# Minibinder mutations against an IS110 family transposase

The target is an IS110 family transposase from Actinomycetes, possibly a single domain of it.

Target sequence: MSMLAELVEVVIGVGTHKHTHTAAVLDARTGAVQDRATVDADPDGYAQLLSLAERRSGLRAWAIEGTGGYGAGLARHLADAGELVVELDRPRRPARRSP

Starting binder: LRIHEKFNSPQEVILAIQLLLGYIVARQDRELAVELIQDLIDQIEEEVGSDPTVRKIVRKLREMKRAVENGLPLESLAEYFREMRAIADNN

A model of the two together, with the target as the first chain:
Amino acid sequence: MSMLAELVEVVIGVGTHKHTHTAAVLDARTGAVQDRATVDADPDGYAQLLSLAERRSGLRAWAIEGTGGYGAGLARHLADAGELVVELDRPRRPARRSP
Amino acid sequence: LRIHEKFNSPQEVILAIQLLLGYIVARQDRELAVELIQDLIDQIEEEVGSDPTVRKIVRKLREMKRAVENGLPLESLAEYFREMRAIADNN
Repeated sequence: MSMLAELVEVVIGVGTHKHTHTAAVLDARTGAVQDRATVDADPDGYAQLLSLAERRSGLRAWAIEGTGGYGAGLARHLADAGELVVELDRPRRPARRSP
Repeated sequence: LRIHEKFNSPQEVILAIQLLLGYIVARQDRELAVELIQDLIDQIEEEVGSDPTVRKIVRKLREMKRAVENGLPLESLAEYFREMRAIADNN
């Protein structure tokens, strides 16, 4: 697990919505934004995001909110393609959460 | 899920920050970014808060949160990330 932080070269963050997904591609080592895209929330859009990320070689990790909601189709598409998808678990609530 | 898993090392903290930063940049929502940074700080402190290297990283995360509150462009958060990564790499 800790070796993944050392090996990941590309991070793709995705904000998901009903009709569109917005992605930012970051250099994992520096945090520099390398690219952005907004695509339709459908299989053609999913393929476009994957093509964008594939412009860089190296281990990729995707950070996607709501993989059980609007992001479900994208998450399934990426997993089927062998991509490492990490779900952001309800991060808006932890400040009030009990241990 | 790895962000939801218990942290065991500074490198796992760095991975979580990497993923969060990508999401923050994608969403371009300043108020949400402040909330998410605080949520991550809280999780880190609960799980590995006694680690001296992690404490240094958390101090930088708090500085980053304040910078976002004060209007720092979200693309500029990379500077904070590089400092935090350097802290983790030097132990």

All structures and changes in binding described here are predictions, not measurements.

1. The first mutant puts methionine in place of binder Leu1, alanine in place of Gly22 and valine in place of Leu32. Leu1 grazes target Glu87, Gly22 in helix 1 barely reaches the target strands around Val11 and Leu26, and Leu32 makes no steady contact. Computed binding goes up, and this becomes the current lead. Met1 rests on target Leu88 and Ala22 on target Val11 and Leu26, while Val32 stays clear. The added methyl at 22 plausibly fills a small hydrophobic gap, though no mutation is isolated.

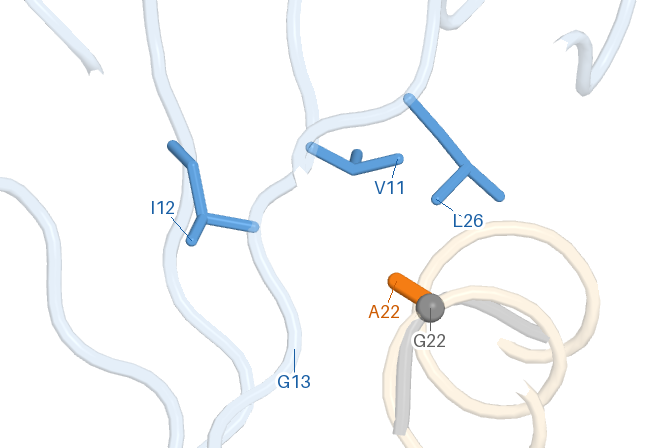
Alanine in place of Gly22 beside target Val11, Ile12, Gly13 and Leu26, with the old side chain gray, the new one orange and target residues blue. The close-ups each come from a single predicted structure, whose polar contacts are dashed; a bond that most other predictions lack is treated as absent in the text.

2. Aspartate goes in place of binder Glu12, which lies against target Met1, and serine in place of Leu36, which has no steady partner. The modelled interaction is essentially unchanged, so the current lead stays. Asp12 only brushes target Ser2 and Ser36 remains free, suggesting that neither position contributes much here.

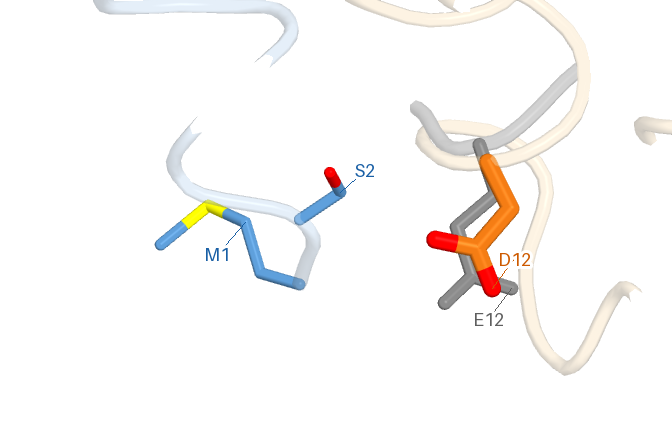
Aspartate in place of Glu12, near target Met1 and Ser2.

3. This mutant has valine in place of binder His4, tryptophan in place of Leu19 and leucine in place of Ala26. His4 has no lasting contact. In helix 1, Leu19 sits on target Ala61, Ala63 and Val86, and Ala26 on target Gly13, Val14, Ala23 and Ala24. Computed binding goes down sharply, and the mutant is dropped. No reliable pose emerges, perhaps because two enlarged side chains hold the helix off the strands.

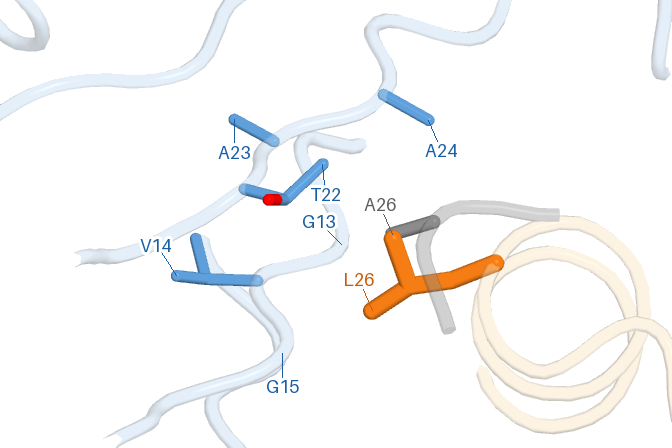
Leucine in place of Ala26, with target residues Gly13 to Gly15 and Thr22 to Ala24.

4. Next come glycine in place of binder His4, alanine in place of Gln18 and tyrosine in place of Val25. His4 is free, Gln18 hydrogen-bonds to the backbone of target Ala28, and Val25 covers target Ala24 and Leu26. The combination is computed to be favorable and becomes the current lead. Ala18 meets target Val11, Tyr25 spreads over target Ala24, Val33 and Arg36, and Gly4 skims target Val86 and Glu87. Added nonpolar contact may outweigh the lost hydrogen bond.

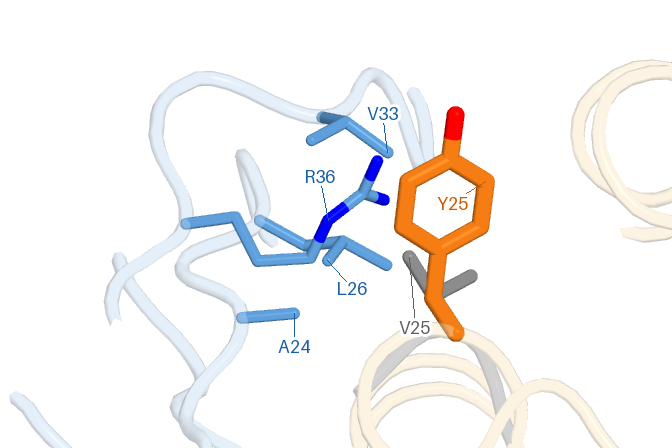
Tyrosine in place of Val25, with target Ala24, Leu26, Val33 and Arg36.

5. The binder takes methionine in place of Leu19, aspartate in place of Gln28 and leucine in place of Arg85. Leu19 now touches target Val11, Ala61, Trp62, Ala63 and Val86. Gln28 grazes target Arg36, and Arg85 in helix 4 leans on target Arg29 despite their like charges. The modelled interaction gets weaker, and the current lead stands. Asp28 and Leu85 keep the same neighbors, but Met19 loses target Ala61 and Trp62, so branched leucine may fit this patch better.

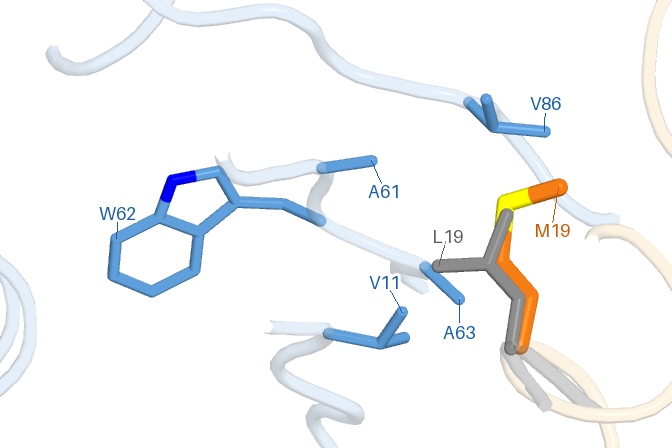
Methionine in place of Leu19, with target Val11, Ala61, Trp62, Ala63 and Val86.

6. Here the mutations are glutamine in place of binder Tyr23, glycine in place of Ala26 and leucine in place of Glu35. Tyr23 lies on target Val14, Leu88 and Arg90 and hydrogen-bonds to target Glu65. Ala26 touches target Ala23, and Glu35 in helix 2 forms a salt bridge with target Arg93. Computed binding goes down, so none is kept. The pose shifts, with Gln23 on target Ala63, Gly26 scarcely in contact and Leu35 free. Losing the ring and its hydrogen bond is a likely cause, though the other losses may contribute.

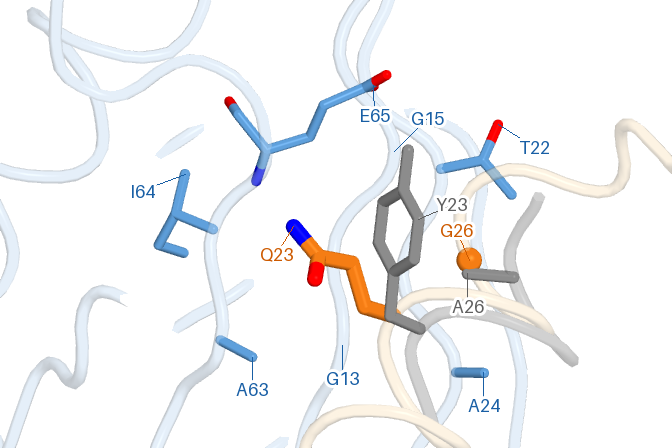
Glutamine in place of Tyr23 and glycine in place of Ala26, with target residues including Gly13, Ala24, Ala63 and Glu65.

7. Histidine goes in place of binder Leu19, on the hydrophobic patch around target Ala63. Phenylalanine goes in place of both Glu35, the partner of target Arg93, and Arg85, the neighbor of target Arg29. The set is computed to be strongly unfavorable and is discarded. His19 keeps most of leucine's neighbors, Phe35 has no steady contact and Phe85 stays on target Arg29. Burying a polar ring among nonpolar side chains is probably costly, and the salt bridge is gone too.

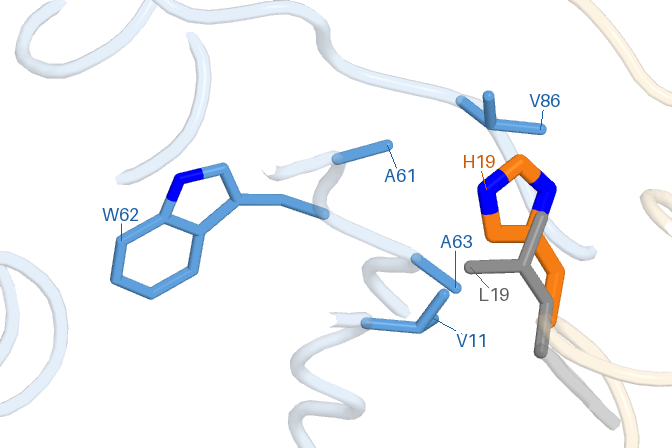
Histidine in place of Leu19, with target Val11, Ala61, Trp62, Ala63 and Val86.

8. Aspartate in place of binder Glu12, now against target Ser2, is paired with isoleucine in place of Leu21, which touches target Leu26. Computed binding holds level, and the current lead remains. Asp12 meets target Met1 and hydrogen-bonds to the backbone of target Ser2, while Ile21 keeps leucine's partner. Both preserve the original chemistry, which apparently suffices.

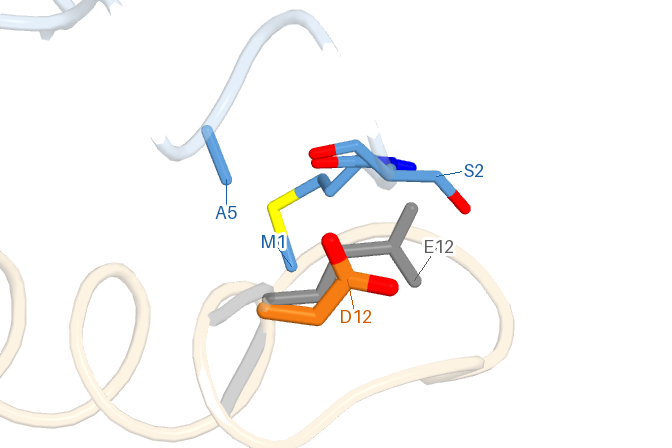
Aspartate in place of Glu12, with target Met1, Ser2 and Ala5.

9. This mutant carries isoleucine in place of binder Met1, which touches target Leu88 and Asp89, and arginine in place of Tyr25, which covers target Ala24, Val33 and Arg36. The modelled interaction hardly changes, and neither is adopted. Ile1 retains target Leu88. Arg25 lies on target Leu26 and Val33 and hydrogen-bonds through its backbone to target Arg36. Its long aliphatic stem may stand in for the ring.

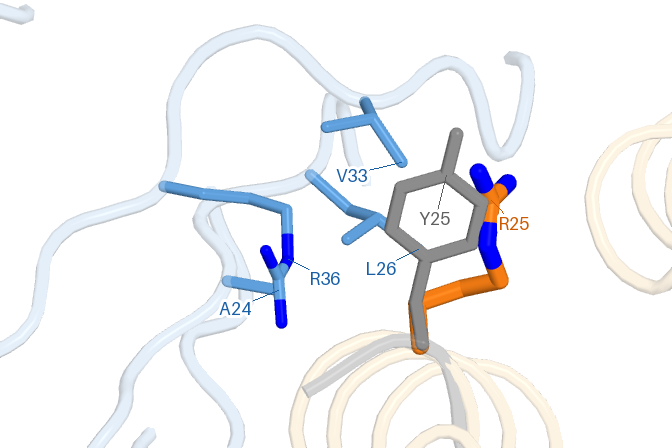
Arginine in place of Tyr25, with target Ala24, Leu26, Val33 and Arg36.

10. Leucine goes in place of binder Ala22, which nestles against target Val11, Ile12 and Leu26, and glycine in place of Glu35, which pairs with target Arg93. The modelled interaction gets much weaker, leaving the current lead in place. The binder finds no dependable pose. Leucine is probably too large for the space at 22, while glycine removes a salt bridge and may loosen helix 2.

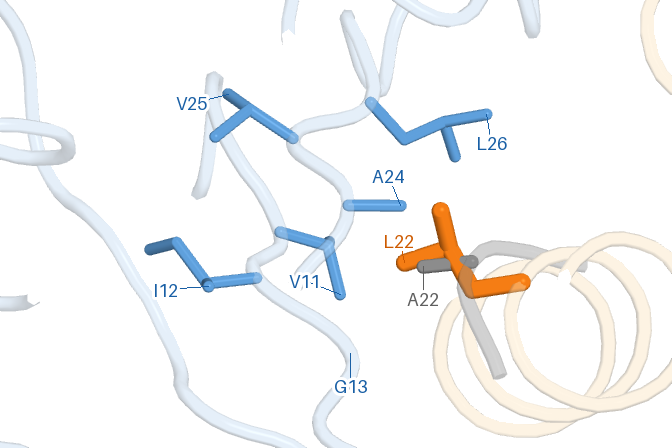
Leucine in place of Ala22, with target residues Val11 to Gly13 and Ala24 to Leu26.

11. The binder receives leucine in place of Met1, aspartate in place of Glu12 and glycine in place of Ala22. The outgoing residues touch target Leu88 and Asp89, target Ser2, and target Val11, Ile12 and Leu26, respectively. Computed binding goes down, and the mutant is set aside. Leu1 keeps target Leu88 and Asp12 hydrogen-bonds to target Ser2, but Gly22 barely reaches the strands. Since Asp12 and Ile1 appear in neutral mutants, the missing methyl at 22 is the likeliest cause.

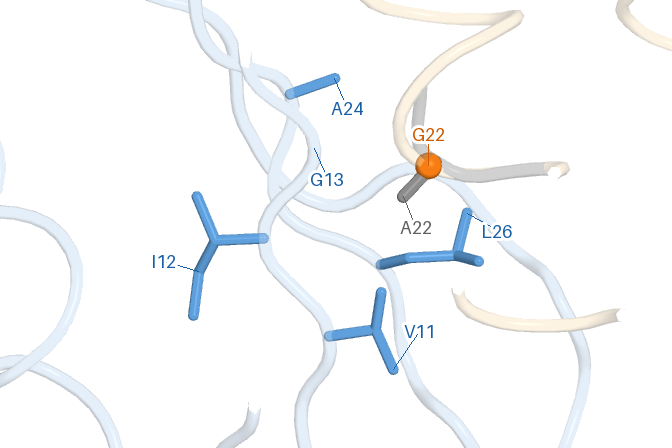
Glycine in place of Ala22, with target Val11, Ile12, Gly13, Ala24 and Leu26.

12. Helix 1 of the binder takes phenylalanine in place of Leu15, serine in place of Ala18 and glutamine in place of Ala26. Leu15 touches target Ala5 and Val8, Ala18 target Val11, and Ala26 target Ala23. Computed binding stays about level, and the current lead is retained. Phe15 adds target Met1 and Ala61, Ser18 keeps its partner, and Gln26 extends along the strands to hydrogen-bond with the backbone of target Gly15. Binder Leu19 loses target Ala61 and Trp62, possibly offsetting these gains. Position 26 can evidently accommodate a longer, flexible side chain.

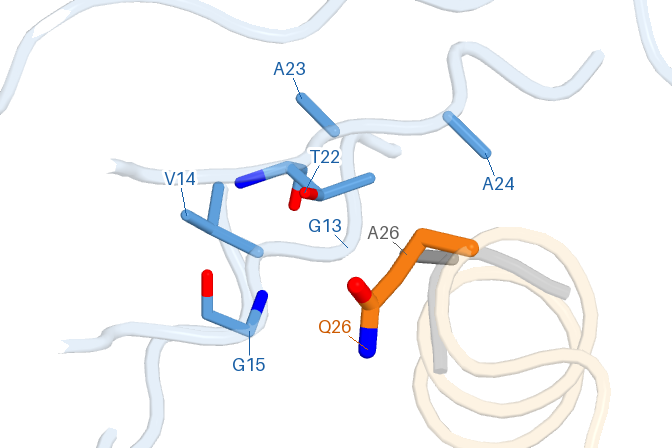
Glutamine in place of Ala26, with target residues Gly13 to Gly15 and Thr22 to Ala24.

13. Histidine goes in place of binder Gly4, valine in place of Tyr25 and glutamate in place of Arg27. Gly4 skims target Val86 and Glu87, Tyr25 covers target Ala24, Val33 and Arg36, and Arg27 sits near the like-charged target Arg90. The result is computed to be neutral and is not carried forward. His4 is free and Val25 touches only target Ala24, while Glu27 bridges to target Arg90 and hydrogen-bonds to target His17. Better charge pairing may balance lost packing and the lost bond from binder Tyr23 to target Glu65.

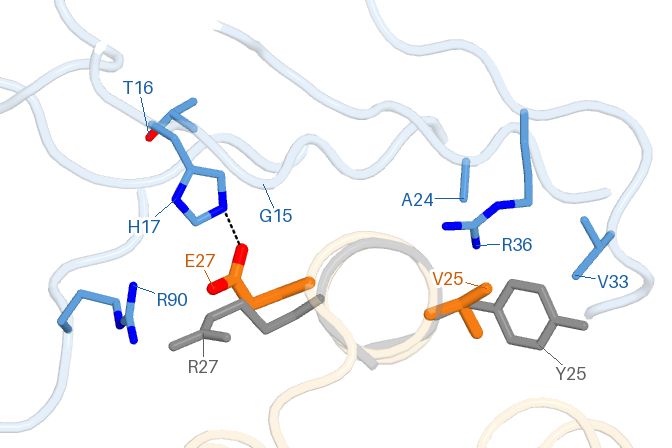
Valine in place of Tyr25 and glutamate in place of Arg27, with target residues including His17, Ala24, Val33, Arg36 and Arg90.

14. This mutant has glutamate in place of binder Leu19, tryptophan in place of Ala26 and glutamine in place of Arg85. These positions touch the hydrophobic patch around target Ala63, target Ala23 and target Arg29, respectively. Computed binding goes down steeply, and the current lead stays. No convincing complex is predicted. A buried charge at 19 and a rigid, bulky ring at 26 are both plausible causes.

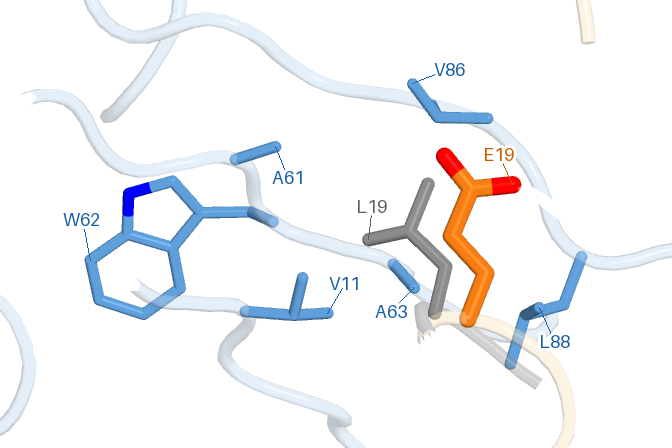
Glutamate in place of Leu19, with target Val11, Ala61, Trp62, Ala63, Val86 and Leu88.

15. Serine goes in place of binder Leu36, which now touches target Pro91, and lysine in place of Ala88, which has no steady contact. The modelled interaction gets stronger, making this the current lead. Neither new side chain holds a target contact, but binder Arg2 and Gly4 gain backbone-to-backbone hydrogen bonds with target Asp89 and Glu87, and binder Glu5 bonds to the backbone of target Met1. Any effect seems indirect, and the contacts do not show how it arises. Ser36 also appears in the neutral second mutant.

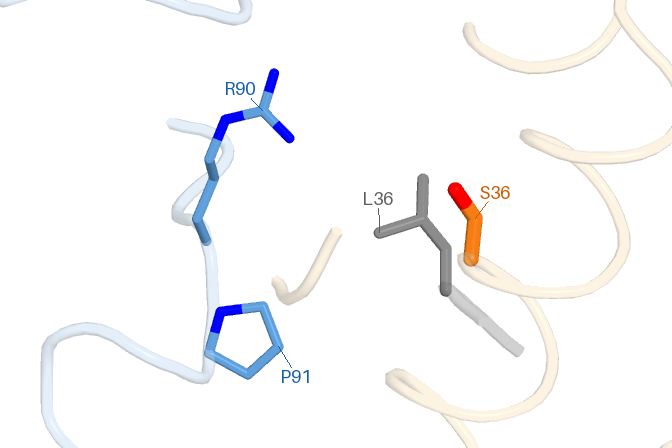
Serine in place of Leu36, near target Arg90 and Pro91.

16. The binder takes histidine in place of Gly4, leucine in place of Ala78 and threonine in place of Phe81. Gly4 pairs with the backbone of target Glu87. In helix 4, Ala78 touches target Gly31 and Phe81 covers the target loop from Ala28 to Gly31. The mutant is computed to be unfavorable and is not kept. His4 preserves the pairing and adds a hydrogen bond to target Asp89, and Leu78 still touches target Gly31. Thr81 hardly reaches the loop, however, and binder Arg82 loses target Thr30, pointing to the missing ring as the probable cause.

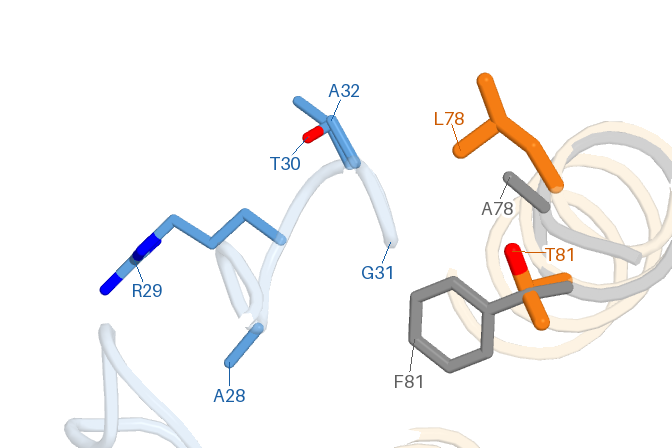
Threonine in place of Phe81 and leucine in place of Ala78, with the target loop from Ala28 to Ala32.

The best design is mutant 15, which also carries the mutations of mutants 1 and 4. Its computed binding is far stronger than that of the starting binder, and its interface is predicted with confidence.

Final binder: MRIGEKFNSPQEVILAIALLLAYIYARQDREVAVESIQDLIDQIEEEVGSDPTVRKIVRKLREMKRAVENGLPLESLAEYFREMRAIKDNN

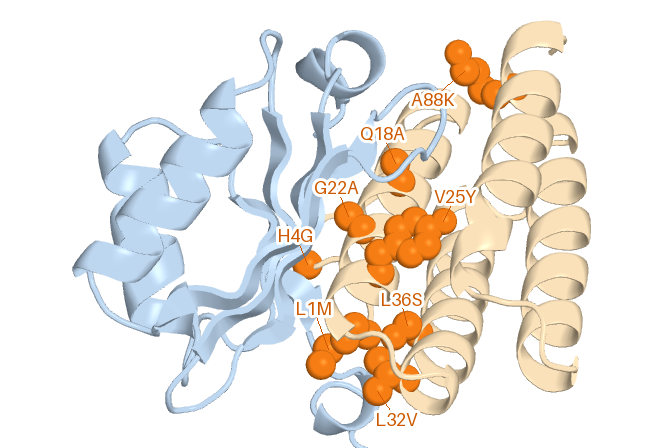
The final complex, with the target pale blue, the binder pale orange and side chains that differ from the start as orange spheres.

The predictions favor a binder whose first helix lies closely on the target's nonpolar strands, although every mutant combines mutations, so individual preferences are inferred. They favor leucine at binder position 19 against target Val11, Ala61, Ala63 and Val86, alanine at 22, a small residue at 18, and tyrosine at 23 reaching target Glu65. On either side, they favor Phe81 over the target's Ala28 to Gly31 loop and an N-terminal backbone that pairs with target Glu87 and Asp89. Binder positions 1, 12, 15, 21, 25 and 27 allow some variation.

The predictions argue against polar, charged or oversized residues at binder position 19, glycine or leucine at 22, and a small residue at 81. Bulky hydrophobes at 26 and replacements for Glu35 or Arg85 also deserve caution, though each appears only alongside other suspect mutations.